# A nanobody against an eL8/eL30/eS12/Gadd45 domain

The binder covers a surface built from a short beta strand, the helix beside it and the target's C-terminal tail. The target is a ribosomal protein eL8/eL30/eS12/Gadd45 domain-containing protein from Eubacteriales, and the binder is a nanobody with three binding loops, CDR1 to CDR3.

Target sequence: MKDKVFNYLGLAARGRLIVNGYNTCIFMAGKGKIKLIIMAEDLSENSAKKMIKLAKSRNIPYRVYGDKESLSHITGRTDSGIFGITDENITKVILEEIDHKKS

Starting nanobody: EVQLVESGGGLVQPGGSLRLSCAASGFTYGNLVLGWFRQAPGQEREFVAAIYWSLGVKDYSDSAEGRFTISRDNAKNTVYLQMNSLKPEDTGVYFCARIRNNGNTGTADVWGQGTQVTVSS

Computed backbone of the complex, before any changes:
Amino acid sequence: MKDKVFNYLGLAARGRLIVNGYNTCIFMAGKGKIKLIIMAEDLSENSAKKMIKLAKSRNIPYRVYGDKESLSHITGRTDSGIFGITDENITKVILEEIDHKKS
Amino acid sequence: EVQLVESGGGLVQPGGSLRLSCAASGFTYGNLVLGWFRQAPGQEREFVAAIYWSLGVKDYSDSAEGRFTISRDNAKNTVYLQMNSLKPEDTGVYFCARIRNNGNTGTADVWGQGTQVTVSS
């Protein structure tokens, strides 16, 4: 299956333009490095709450896409449902692809 | 086309309860955030509660916390607002809305028609 969002996430991972996990995202967001937060559909409610709070406090866009298994596979990051994109250009294309389907 | 239709408003006495419904159609649900806003005469719309469709996360204003519960029914594509311990200051038109999740700003970009809630002795 050709999934443009997953293709861009894979590209970000290979380019080292992605970080994963709550603690790393909070640290990098504090430095202004996180441009987009991606959360898996099956992320726990408690984890999702914490990430939404972080995203709102730092004015960072956030989206739900994929599940933990799919995101881990495409990014090579084991057992993660939380990702931060550090690149503005990749962020733009990911948001366009996700948001293209919203209406 | 996307559409939000509210129902369930009415007249109740202080201390009473109402359940509002918001039927949603035409949305993709992965990133859907639906919320309730209310507007008293002569005032701006104010946030009441929101639910993140996929994640199940719920958010409440200070005035709603502890008294109101937002929930959803996936099969009916419907969001509910259960309002308990109603007070006269809860009076207003209640709107269902889609909220953008682009950082700090909860900018609603799709609105329902509103349903009147009146709390009066």

All structures and outcomes here come from a model's assessment of the interface, not from experiment. Numbering is sequential along each chain, with no antibody scheme. Residues belong to the binder unless marked as the target's, and each design is compared with the best so far, called the working design.

## The strand and its neighbouring helix

The first edit is N to T at position 101 in CDR3. N101 rests against target Y62 and hydrogen bonds to its backbone and to target R63. The result is a predicted gain, and T101 enters the working design. Threonine keeps these contacts and adds a backbone-to-backbone hydrogen bond with target Y62, which probably fastens the loop to the strand.

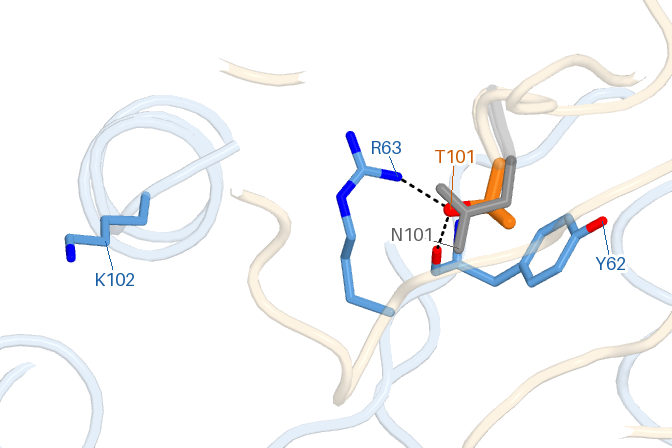
N to T at position 101 beside target Y62 and R63, with the old side chain gray, the new one orange and target residues blue. These views use one predicted model apiece and draw its polar contacts as dashes; the text counts only contacts that most of the models share.

In CDR2, S to Y at position 54 comes with V to F at position 57. S54 grazes target E41 and V64, while V57 sits against A48, K49 and I52 of the target helix. The predicted loss is large. The model cannot place this binder reliably, so crowding by the two rings is only a guess.

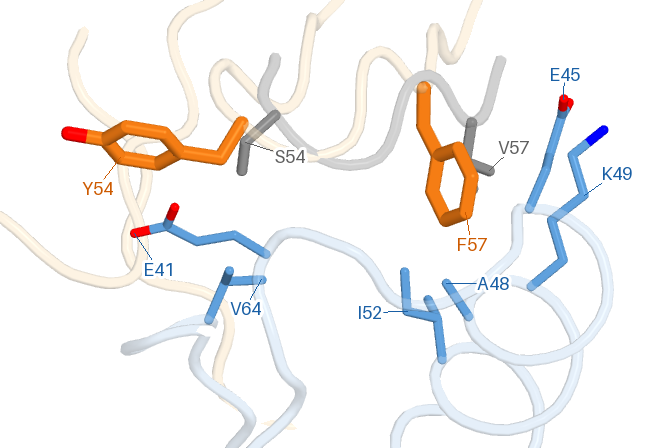
S to Y at position 54 and V to F at position 57, near target E41, A48, K49 and I52.

The next design changes T to L at position 101, replacing the threonine bonded to target Y62 and R63. By the model, it is less likely to bind. Leucine still lies against target Y62 but loses both hydrogen bonds to its backbone, suggesting that packing alone is not enough here.

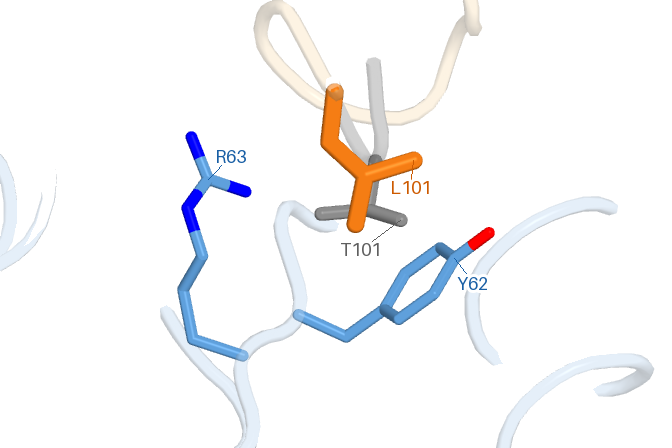
T to L at position 101, beside target Y62 and R63.

## The hydrophobic patch and its surroundings

F to N at position 27 is paired with L to W at position 55. F27 brushes target S103, and L55 covers the hydrophobic target residues M39, A48 and V64. The predicted effect is negative. N27 has no lasting contact, whereas W55 also reaches target L43 and I52 and bonds to the backbone of target A40 and E41. These extra contacts do not explain the loss. The cost may lie in V57 leaving target A48, or in removing F27.

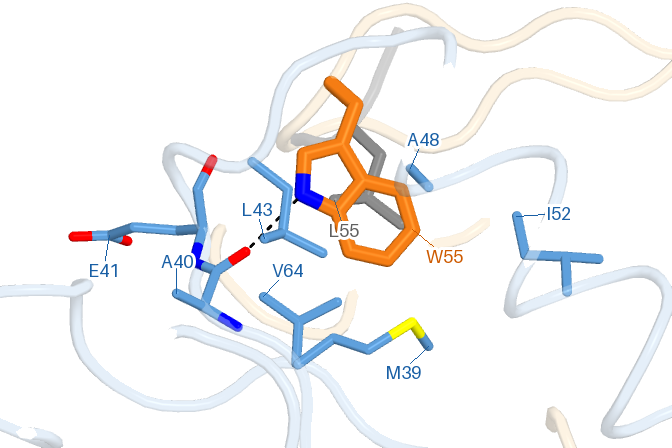
L to W at position 55, among target M39, L43, A48, I52 and V64.

G to T at position 26 alters a CDR1 residue with no stable hold on the target. Predicted binding is about unchanged, and the working design keeps glycine. Threonine finds no partner either, which may be why it matters so little.

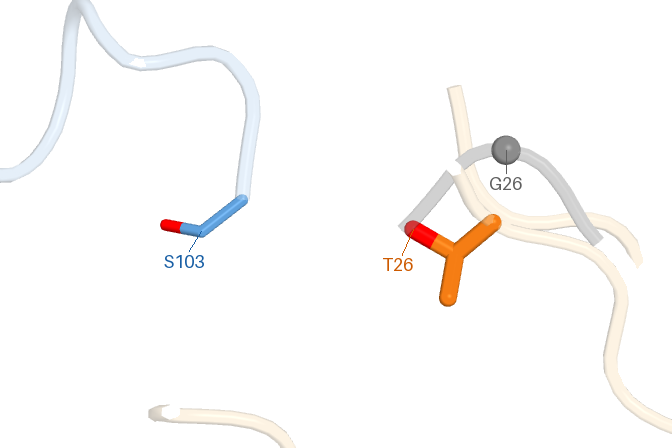
G to T at position 26, with target S103.

Y to H at position 52 accompanies G to Y at position 103. Y52 lies against target I52 and Y62 and hydrogen bonds to the latter, while G103 skims the target's helix end and the following loop. This brings a predicted loss. Both new residues make only light contact, and T101 and N102 each lose a hydrogen bond to the strand. A smaller, more polar ring at 52 or added bulk at 103 could be responsible.

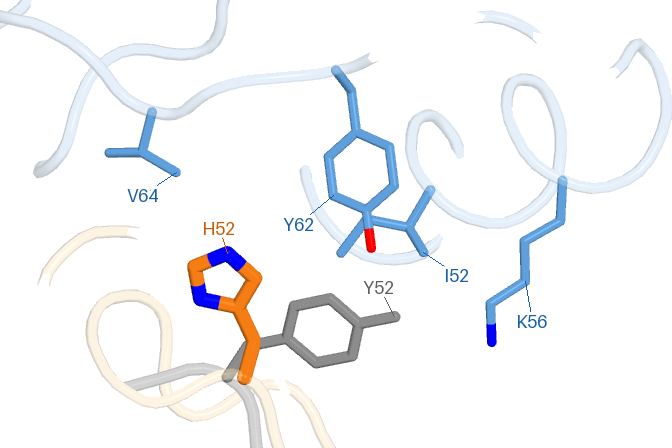
Y to H at position 52, near target I52, Y62 and V64.

N to T at position 102 replaces a residue that hydrogen bonds to target R63. The model finds this design less likely to bind. T102 lacks that bond, and N104 loses contacts with target K56 and N59. The branched side chain may both miss the arginine and shift the loop.

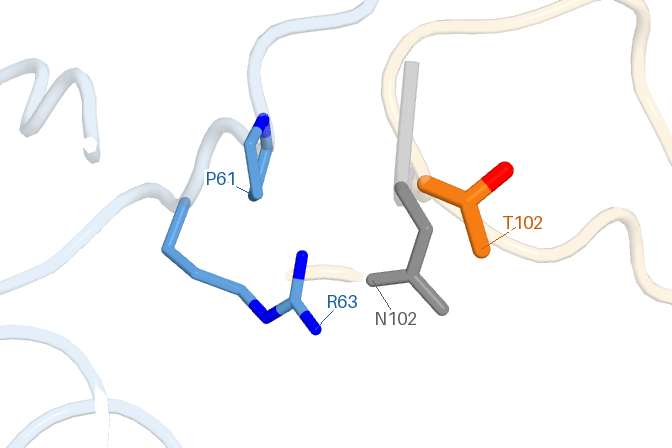
N to T at position 102, beside target P61 and R63.

## The rim near the target's tail

Another design joins F to Y at position 27 with R to Q at position 98. F27 only grazes target S103, and R98 has no consistent target partner at this stage. The predicted effect is negative. Y27 brushes target K102, Q98 holds nothing, and N104 slips off target K56. With so little direct contact involved, altered loop shape is a plausible cause.

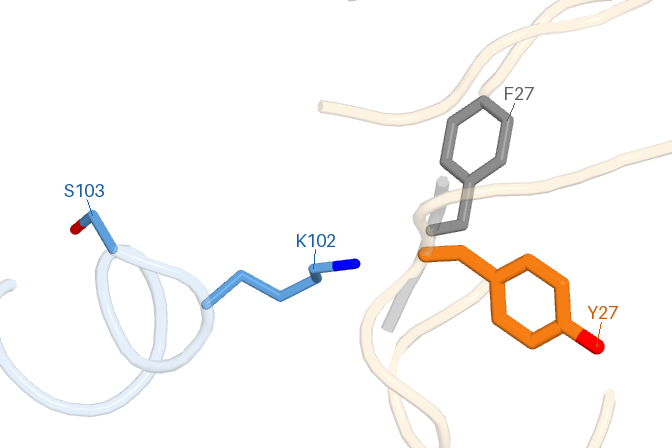
F to Y at position 27, near target K102 and S103.

In CDR1, T to S at position 28 comes with G to A at position 30. T28 lightly meets target K101, K102 and S103, and G30 just reaches target V64. A predicted gain follows, and both edits are carried forward. S28 brushes target K101 and A30 brushes target V64, contacts too faint to explain the result.

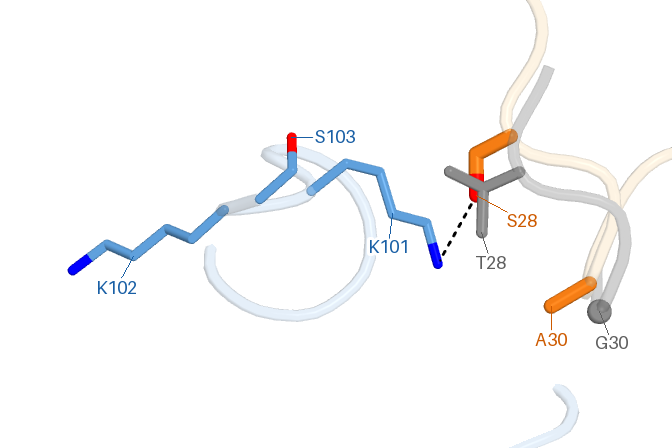
T to S at position 28 and G to A at position 30, with target K101, K102 and S103.

## The centre of the interface

Y to G at position 52 is combined with L to T at position 55. Y52 covers target I52 and Y62, and L55 covers target M39, A48 and V64. By the model, the design is far less likely to bind. No dependable complex emerges, probably because CDR2 gives up so much hydrophobic surface at once.

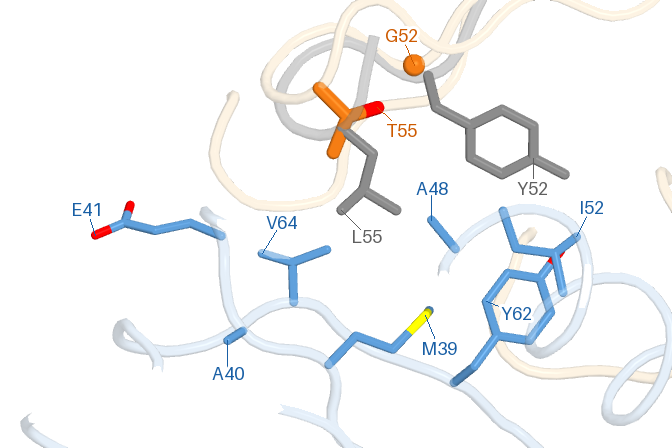
Y to G at position 52 and L to T at position 55, laid onto the earlier pose near target M39, I52, Y62 and V64.

In CDR3, R to Y at position 100 accompanies G to W at position 103. R100 sits near the like charge of target R63, and G103 skims the target loop before the strand. The predicted effect is strongly negative. Y100 leans on target K102 and W103 grazes target Y62, but T101 loses its packing and both hydrogen bonds with that tyrosine. This likely outweighs any relief of charge repulsion.

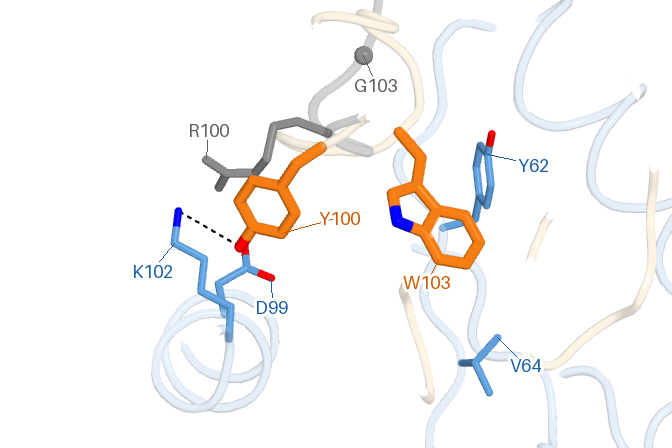
R to Y at position 100 and G to W at position 103 near target Y62 and K102, with the old binder laid onto the new pose.

T to M at position 101 comes with N to Q at position 104. T101 holds target Y62 and R63, while N104 contacts target N59. The prediction stays about level, so the working design stands. Q104 preserves the asparagine's contacts, and M101 keeps the backbone pairing with target Y62 that asparagine and leucine lack at 101. That pairing seems to matter more than threonine's hydroxyl.

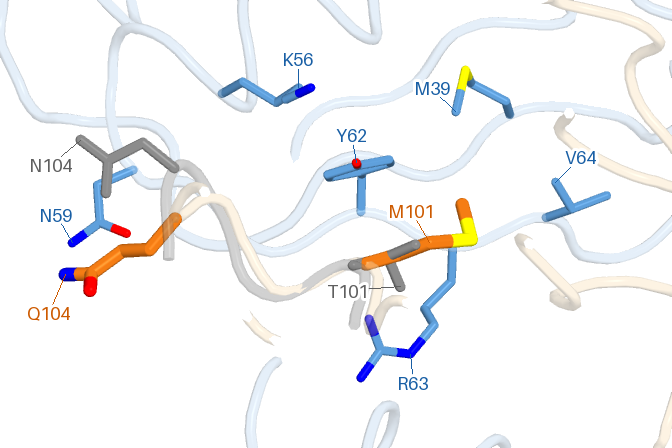
T to M at position 101 and N to Q at position 104, beside target N59, Y62 and R63.

N to M at position 31 is tested with L to T at position 55. N31 touches target R63 and V64 and bonds to the valine's backbone, while L55 occupies the hydrophobic patch. The predicted loss is large, and the binder's placement is uncertain. Both designs with T55 fare badly, hinting that threonine is too small and polar here, though neither isolates it.

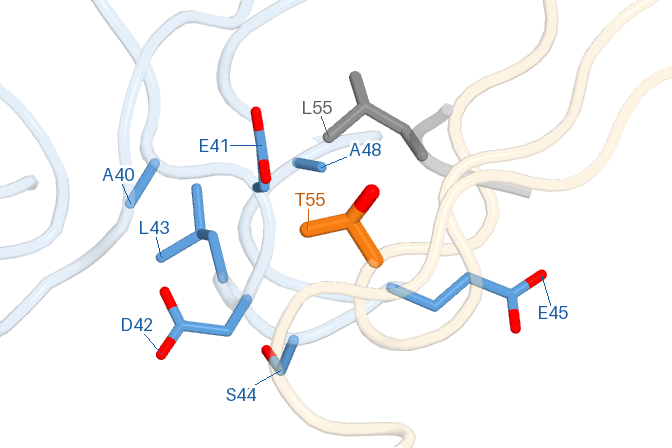
L to T at position 55, near target E41, L43 and A48.

N to A at position 31 is paired with Y to F at position 52. Besides packing, N31 hydrogen bonds to target V64 and Y52 to target Y62. The model rates this design more likely to bind, and both edits join the working design. The two bonds vanish, but A31 still meets target V64, F52 covers target I52 and Y62, and L55 gains target E41 and L43. Together, the less polar side chains may let the surfaces fit more closely.

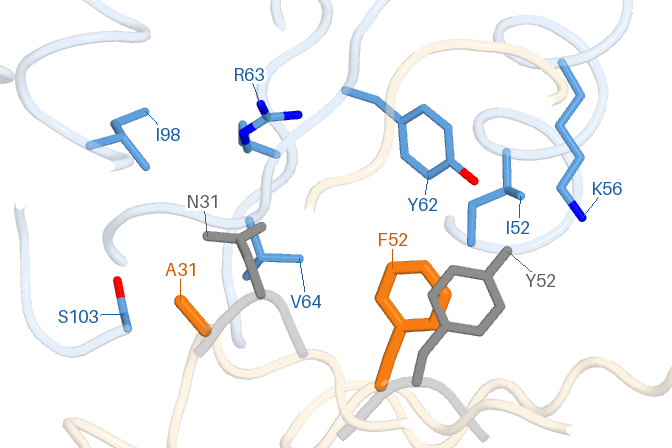
N to A at position 31 and Y to F at position 52, with target I52, Y62, R63 and V64.

## CDR1 and CDR3 along the tail and strand

S to N at position 28 comes with A to G at position 30. In the working design, S28 now pairs with the backbone of target K102 and touches target S103, and A30 rests on target E41. The predicted effect is positive, and both edits are kept. N28 only brushes target E41 and Y65, and G30 target E41 and V64, so the contacts leave this gain unexplained.

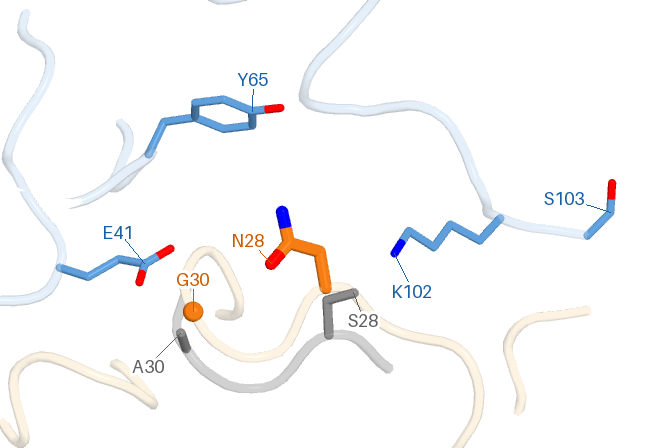
S to N at position 28 and A to G at position 30, near target E41, Y65, K102 and S103.

F to M at position 27 accompanies V to Y at position 110. F27 has no persistent target contact, whereas V110 lies against target K101. The outcome is a predicted loss. M27 makes no lasting contact, and Y110 merely grazes target H100. Lost packing on the tail may be the cause, or F27 may support CDR1 from within.

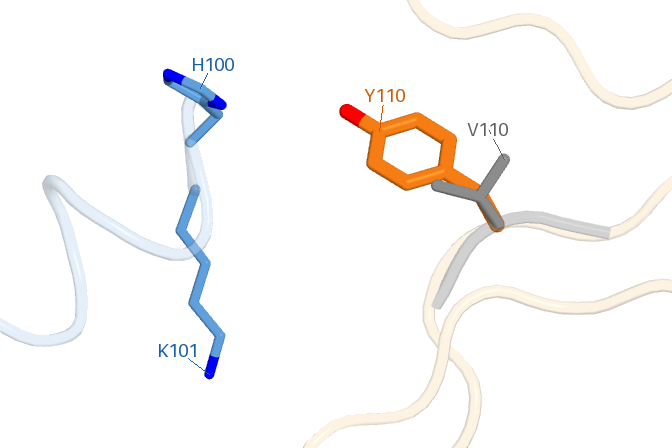
V to Y at position 110, beside target H100 and K101.

F to L at position 27 is joined by T to L at position 101. F27 stands clear of the target, while T101 bonds to target Y62 and R63. Binding becomes much less likely by the model, which finds no trustworthy arrangement. L101 is unfavorable alone, and the edit at 27 may add to its cost.

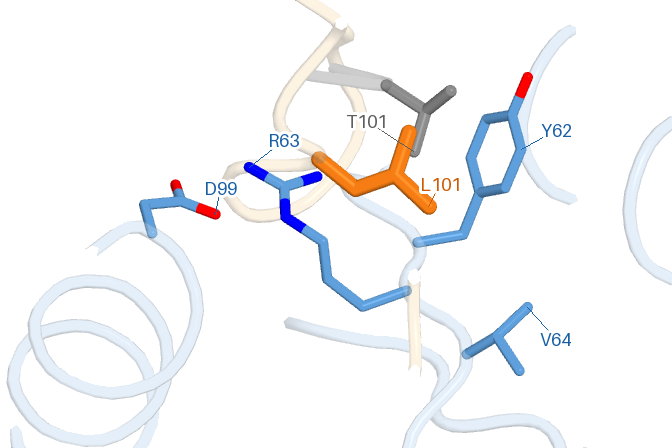
T to L at position 101, laid onto the earlier pose beside target Y62 and R63.

F to N at position 52 comes with G to S at position 103. F52 covers target I52 and Y62, and G103 now forms a backbone-to-backbone hydrogen bond with target I60. A large predicted loss results, with no reliable structure to inspect. Losing the ring's packing, glycine's flexibility or both could account for it.

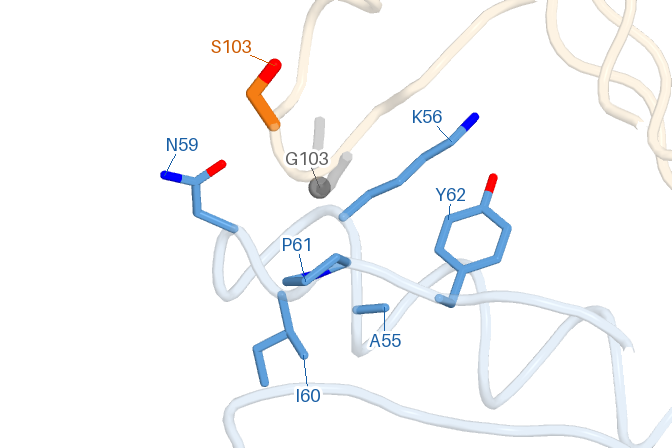
G to S at position 103, near target N59, I60, P61 and Y62.

## The interface as a whole

The best design overall carries N28, A31, F52 and T101, with position 30 back at glycine. By the model, it is far more likely to bind than the start, and its interface is predicted with confidence.

Final nanobody: EVQLVESGGGLVQPGGSLRLSCAASGFNYGALVLGWFRQAPGQEREFVAAIFWSLGVKDYSDSAEGRFTISRDNAKNTVYLQMNSLKPEDTGVYFCARIRTNGNTGTADVWGQGTQVTVSS

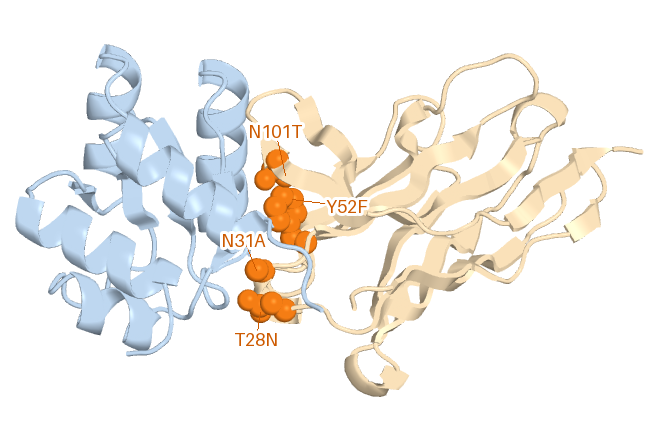
The final complex, with the target pale blue, the binder pale orange and side chains that differ from the start as orange spheres.

The predictions favor a CDR3 that pairs its backbone with the target's strand and the loop before it. Threonine suits 101, asparagine at 102 reaches target R63, and glycine at 103 pairs with target I60. In CDR2 they favor hydrophobic side chains: phenylalanine at 52, leucine at 55 and valine at 57. In CDR1, a small alanine at 31 works alongside F52. Around this core, D59 and R100 form modelled salt bridges with target K56 and D99, respectively, and V110 rests on the tail.

The predictions disfavor leucine at 101 and threonine at 102. They also go against designs with small or polar residues at 52 or 55, new aromatic rings at 54, 55 or 57, or replacements for F27 or G103, although that evidence comes entirely from paired edits.